# Changing a minibinder against bacterial NADH-quinone oxidoreductase

Target, from bacterial NADH-quinone oxidoreductase: MMIIKDAIRERLGNKIIAWEEKSSRRVYFTVAKEDILEAARLLFKELGLRFAIASGADTTEALEILYHFSYDKNGEFYSVRVLLRDKAHPEIDSLARLFPGAEWIEREIWEMLGIKFKGHPNLKRLLLAEDWPEGNYPLRRESS

Starting binder: MSLEELKNEFSYLIERVARTGKQEDADEVMFMLSKNFPKATREDDDAKFDVVMDIYHEFRRKVDQ

The predicted pose of the binder on its target:
């Protein structure tokens, strides 16, 4: 039987900046933004986890992105956390070419928070109207 | 909305996907469910996320069969 958390820790090593077991079936781990594609590829392509969804938030510390992955075989969830501390020019590599579900959610995160997803095949508005003011990101703390 | 109400709402939506087999119904379930995942670690509520995880796995089980 494969133990997913052991495999993640072995393969990513010191790229894991933080590790938190929230419960017997939920883990958060943090990587730098430069390592997100490697981490996501490991989880999806090598360990067989399914990408469930991503989310973003403007927190006191940073813009935070959570990438939620499911190991459907045993119901475990692995949430990869990335912090973007430069709130003026936040960017990270897109995962859209890796999984079917990343394209639309990255568009939503971008339009709501202003995080640029480098290499995204179609980074344009999904929910906001075309005449919504440029640079106005509704989920930023200073917005609305 | 209570966790019980959340379970009931999504159980209804998932049953509709199972009955219709339509991809747009499945996409709608994931879109609506996405709003219930924690957006930051400070927003993570163990009881709520356990329910969301159970809903997600029920959805996958019924749609992927």

All structures and binding outcomes here were predicted by computer, not measured.

## 1. P38→A + Y56→W

Binder P38 lay against target H68, its backbone hydrogen-bonding to S55 and H68, while Y56 rested on target A52, S70 and F77. The mutant was predicted to bind more loosely than the starting design. W56 added contact with target R50, but A38 only grazed S55, and the binder's salt bridge to E108 disappeared. The loosened loop may have outweighed the larger ring.

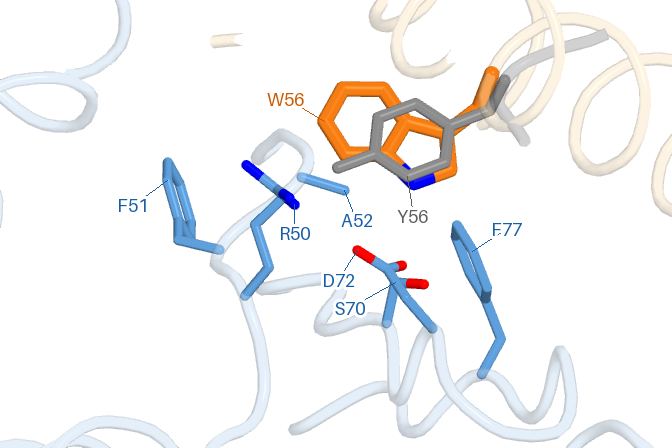
Y56→W near target R50, A52, S70 and F77, with the old side chain gray, the new one orange and target residues blue. These views use one predicted model apiece and draw its polar contacts as dashes; some don't hold up in repeat predictions, and the text doesn't count them.

## 2. F37→R + P38→A

Beside P38, binder F37 sat on target I53, H68 and F77. With these changes, predicted affinity fell sharply. No reliable pose emerged, but a charged arginine probably suited this largely nonpolar patch poorly.

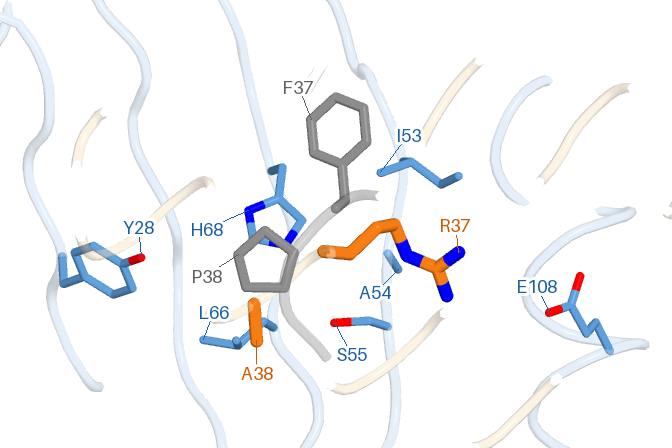
F37→R + P38→A near target I53, S55 and H68.

## 3. M53→L + D64→L

Binder M53 touched target R25, R26 and F77, and D64 formed a salt bridge with R50. Modeling suggested that the pair greatly loosened binding. The binder could not be placed with confidence, so either leucine's branched shape at 53 or the lost charge at 64 could have been responsible.

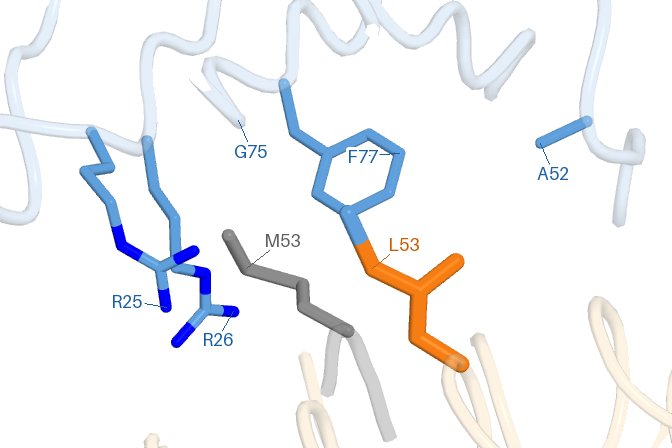
M53→L near target R25, R26 and F77.

## 4. F31→M + D54→S

Binder F31 covered target W104 and L127, while D54 paired with R25. Introducing these changes severely impaired predicted binding. The binder shifted, M31 met target M112 and L127, and S54 found no steady partner. Losing both an aromatic contact and a charge pair likely unsettled the pose.

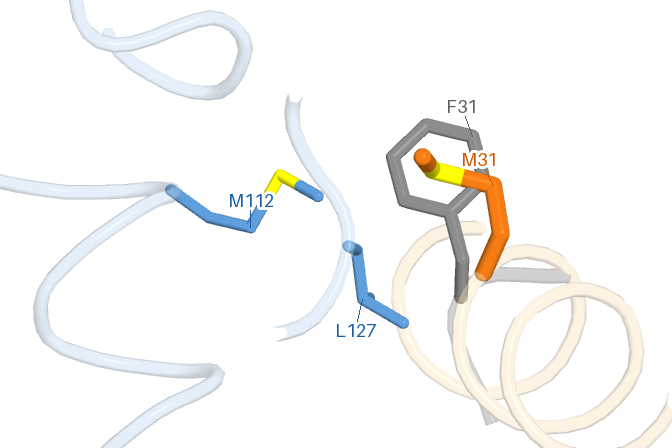
F31→M near target M112 and L127, with the old binder laid onto the new pose.

## 5. S34→F + D45→N

Binder S34 nestled against target I53, and D45 had no lasting contact. The modeled interface was plausibly less stable afterward. F34 reached target E108, I109, M112 and L139, while N45 brushed R26. However, the salt bridge to E108 and the grip on H68 went, suggesting that the bulky ring displaced its neighbors.

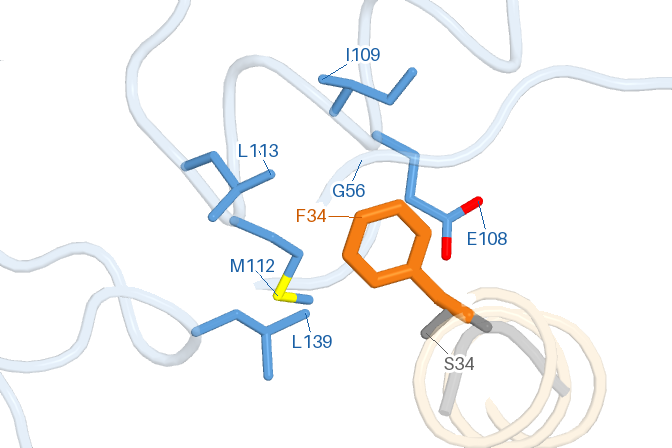
S34→F near target E108, I109, M112 and L139, with the old binder laid onto the new pose.

## 6. H57→F + Q65→N

Binder H57 hydrogen-bonded to target S70 and touched G75 and F77, whereas Q65 made no steady contact. The mutant showed a large predicted gain in affinity and became the best design so far. F57 lay across target S70, D72, G75 and F77, and binder Y56 gained a hydrogen bond to S70. N65 stayed unengaged, so the nonpolar ring was the likelier cause, though it was not tested alone.

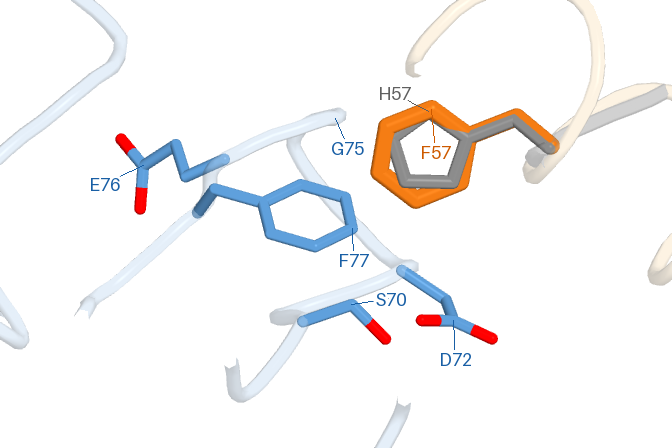
H57→F near target S70, D72, G75 and F77.

## 7. R60→A + D64→L

Binder R60 pressed against the like-charged target R50, while D64 paired with R50 but sat near acidic D72. Predicted binding was on par with the best design so far, which was kept. A60 skimmed target D72 and L64 leaned on R50. Removing repulsion may have offset the lost salt bridge. Tolerance of L64 here also cast suspicion on M53→L in mutant 3.

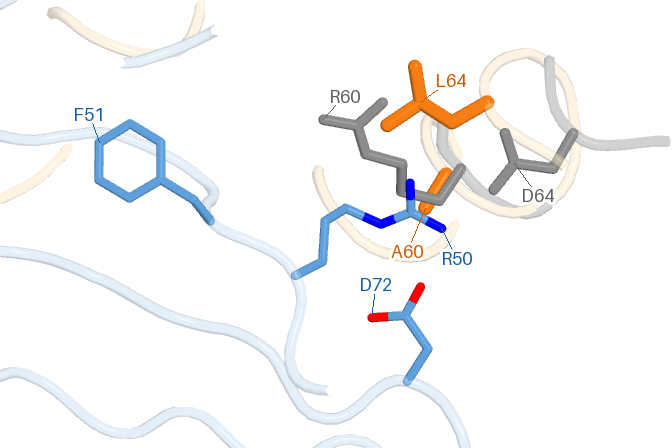
R60→A + D64→L near target R50 and D72.

## 8. A40→L + T41→N

Binder A40 lightly touched target A57, T59, E64 and L66. T41 contacted target Y28 and R81, with a backbone hydrogen bond to E64. With both replaced, computed affinity dropped steeply. N41 hydrogen-bonded to target Y28, S55 and H68, but L40 had no steady partner, and contacts with W104 and E108 were lost. The new bonds apparently came at the cost of the wider fit.

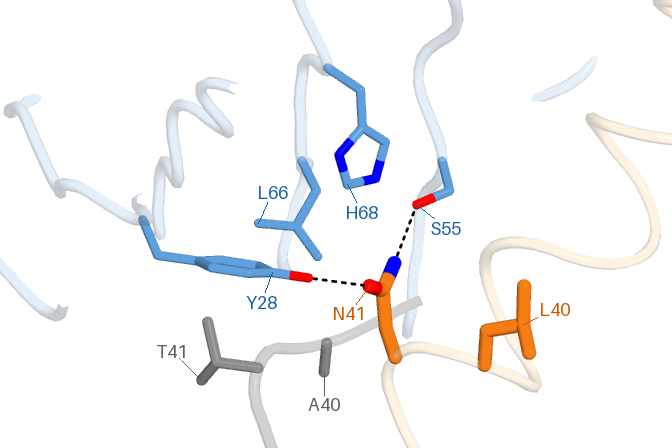
T41→N + A40→L near target Y28, S55, L66 and H68, with the old binder laid onto the new pose.

## 9. M53→F + D64→E

Binder M53 rested on target R26 and F77, and D64 paired with R50. The modeled complex pointed to much looser binding. Both replacements kept those partners, but binder D44 lost its hold on target R26 and Y28. Perhaps the rigid ring fitted beside R26 less well than flexible methionine.

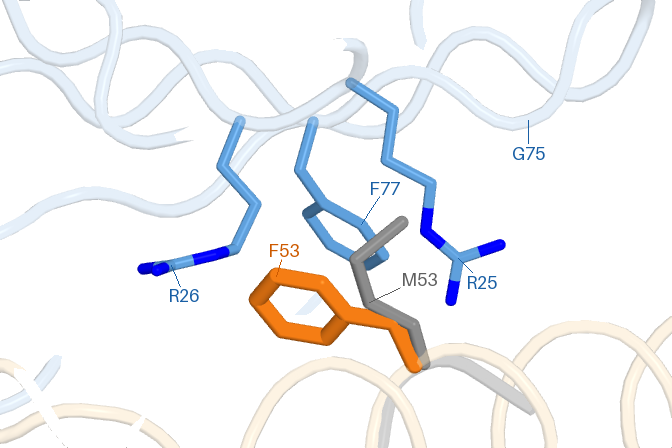
M53→F near target R25, R26 and F77.

## 10. K39→E + T41→D

Binder K39 lay on target S55, and T41 touched Y28, R81 and E64. These changes were predicted to impair binding. E39 lost contact, while D41 hydrogen-bonded to target S55 and H68, and binder F37 and P38 came off H68. As in mutant 8, a new polar group at 41 seemed to compete with the loop's existing contacts.

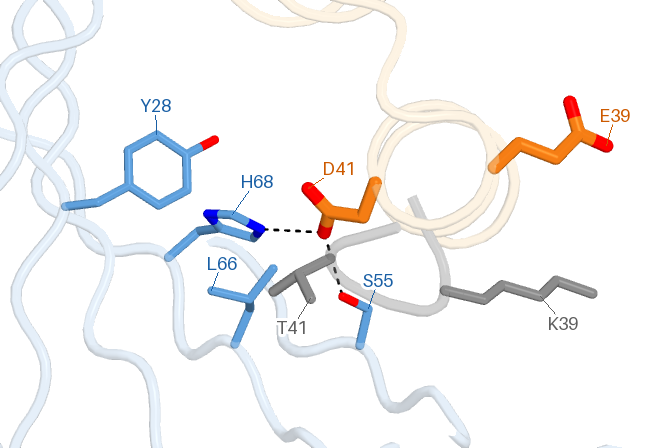
T41→D + K39→E near target Y28, S55, L66 and H68, with the old binder laid onto the new pose.

## 11. K35→R + R42→S

Binder K35 formed a salt bridge with target E108, and R42 sat near the like-charged target R141. The predicted interface was plausibly more stable, and this became the best design so far. R35 kept the bridge, while S42 made no steady contact. Relief of repulsion, arginine's broader hydrogen-bonding group, or both could have helped.

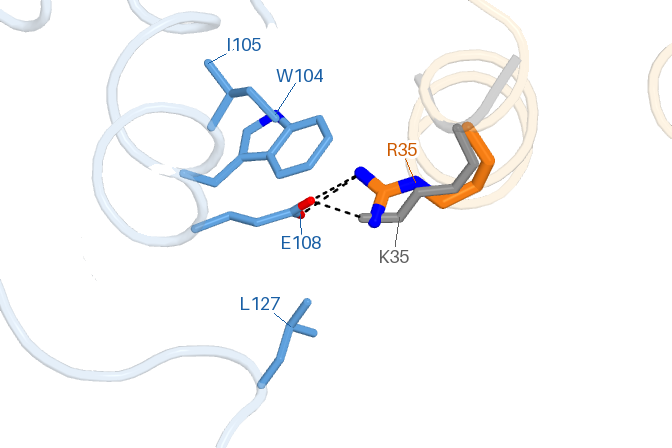
K35→R near target W104, E108 and L127.

## 12. F37→V + F49→Q

Binder F37 and F49 shared target H68 and F77, also touching I53 and R26, respectively. A heavy loss in affinity was predicted against the best design so far. The model found no dependable pose, probably because small valine and polar glutamine could not replace two rings at the center of the interface.

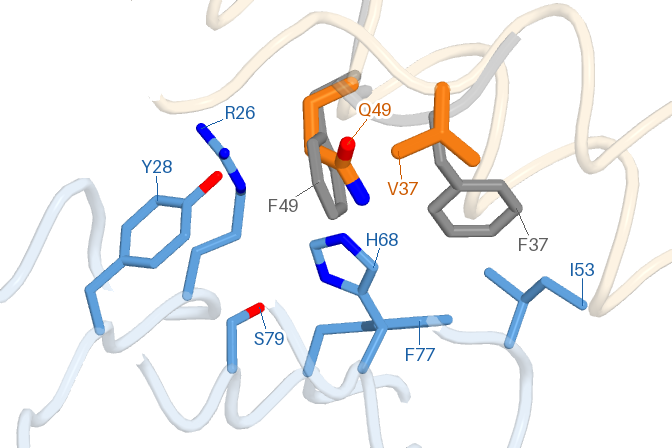
F37→V + F49→Q near target R26, I53, H68 and F77, with the mutant laid onto the earlier design's pose.

## 13. A40→H + D44→R

Binder A40 touched target E64, while D44 paired with R26 and hydrogen-bonded to Y28. The mutant was predicted to bind far more loosely. H40 only grazed target A57 and E64, R44 lost contact, and the loop's backbone bonds to S55 disappeared. Reversing the charge beside target R26 was a likely cause, though bulk at 40 may have contributed.

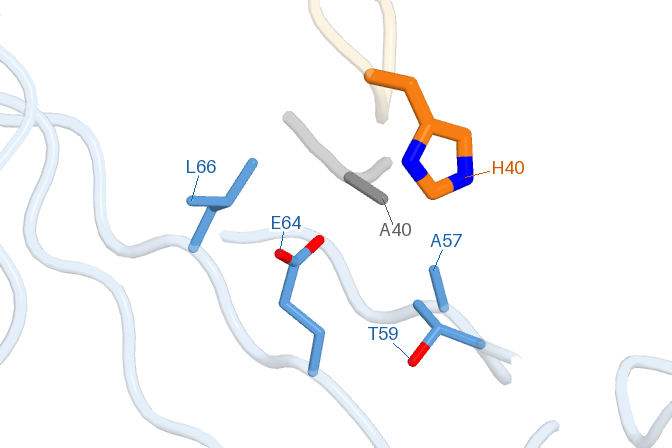
A40→H near target A57, T59, E64 and L66.

## 14. R35→G + F57→Y

Binder R35 paired with target E108, and F57 covered S70, D72, G75 and F77. With these changes, expected affinity fell a long way. Y57 kept the ring's contacts and added a hydrogen bond to the backbone of target E76, but G35 made none. That implicated glycine, which removed the salt bridge and tends to destabilize helices, without clearing tyrosine.

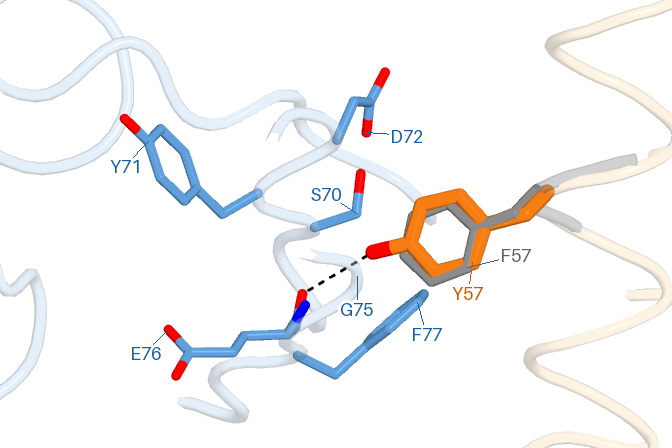
F57→Y near target S70, D72, G75, E76 and F77.

## 15. F37→Y + F57→M

Binder F37 sat on target I53, H68 and F77, which F57 also touched. Modeling suggested much weaker binding. No trustworthy pose was available to explain it, but a hydroxyl may have been hard to accommodate at 37, or methionine may have lacked the flat face needed at 57.

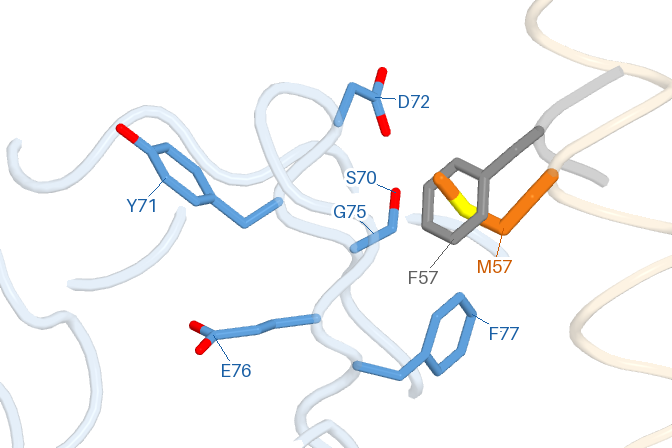
F57→M near target S70, D72, G75 and F77.

## 16. D50→K + R60→A

Binder D50 paired with target R25, and R60 lay against target R50. Introducing these changes impaired predicted binding. K50 had no steady partner, A60 skimmed target R50 and D72, and binder D54 also lost its bridge to R25. Since R60→A was tolerated in mutant 7, albeit alongside D64→L, the charge reversal was the likelier cause.

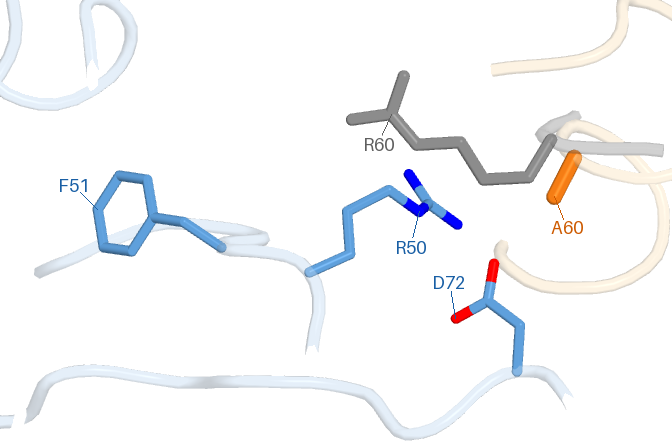
R60→A near target R50 and D72.

## What the predictions favor

Mutant 11 was the best overall, carrying K35→R + R42→S + H57→F + Q65→N. It was predicted to bind far better than the starting design, with a confidently modeled interface.

Final binder: MSLEELKNEFSYLIERVARTGKQEDADEVMFMLSRNFPKATSEDDDAKFDVVMDIYFEFRRKVDN

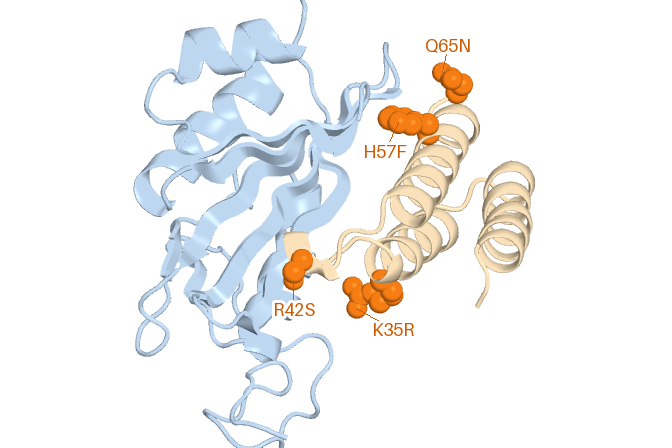
The final complex, with the target pale blue, the binder pale orange and side chains that differ from the start as orange spheres.

Because every change came paired, individual preferences remain inferences. The predictions favor an aromatic core of binder F37, F49, Y56 and F57 around target F77, with flexible M53 alongside and F31 on target W104 and L127.

Around that core, they favor complementary charges: acidic binder residues at 44, 46, 50 and 54 facing target R25 and R26, and a basic one at 35 facing E108. Neutral serine suited binder 42, near target R141, while 60 and 64 tolerated losing their charges together.

The binder's loop fared best with P38, K39, a small A40 and T41. The predictions argue against replacing F37, adding bulk at 34 or 40, or reversing the acidic charges, and extra hydrogen bonds did not help when established contacts were lost with them.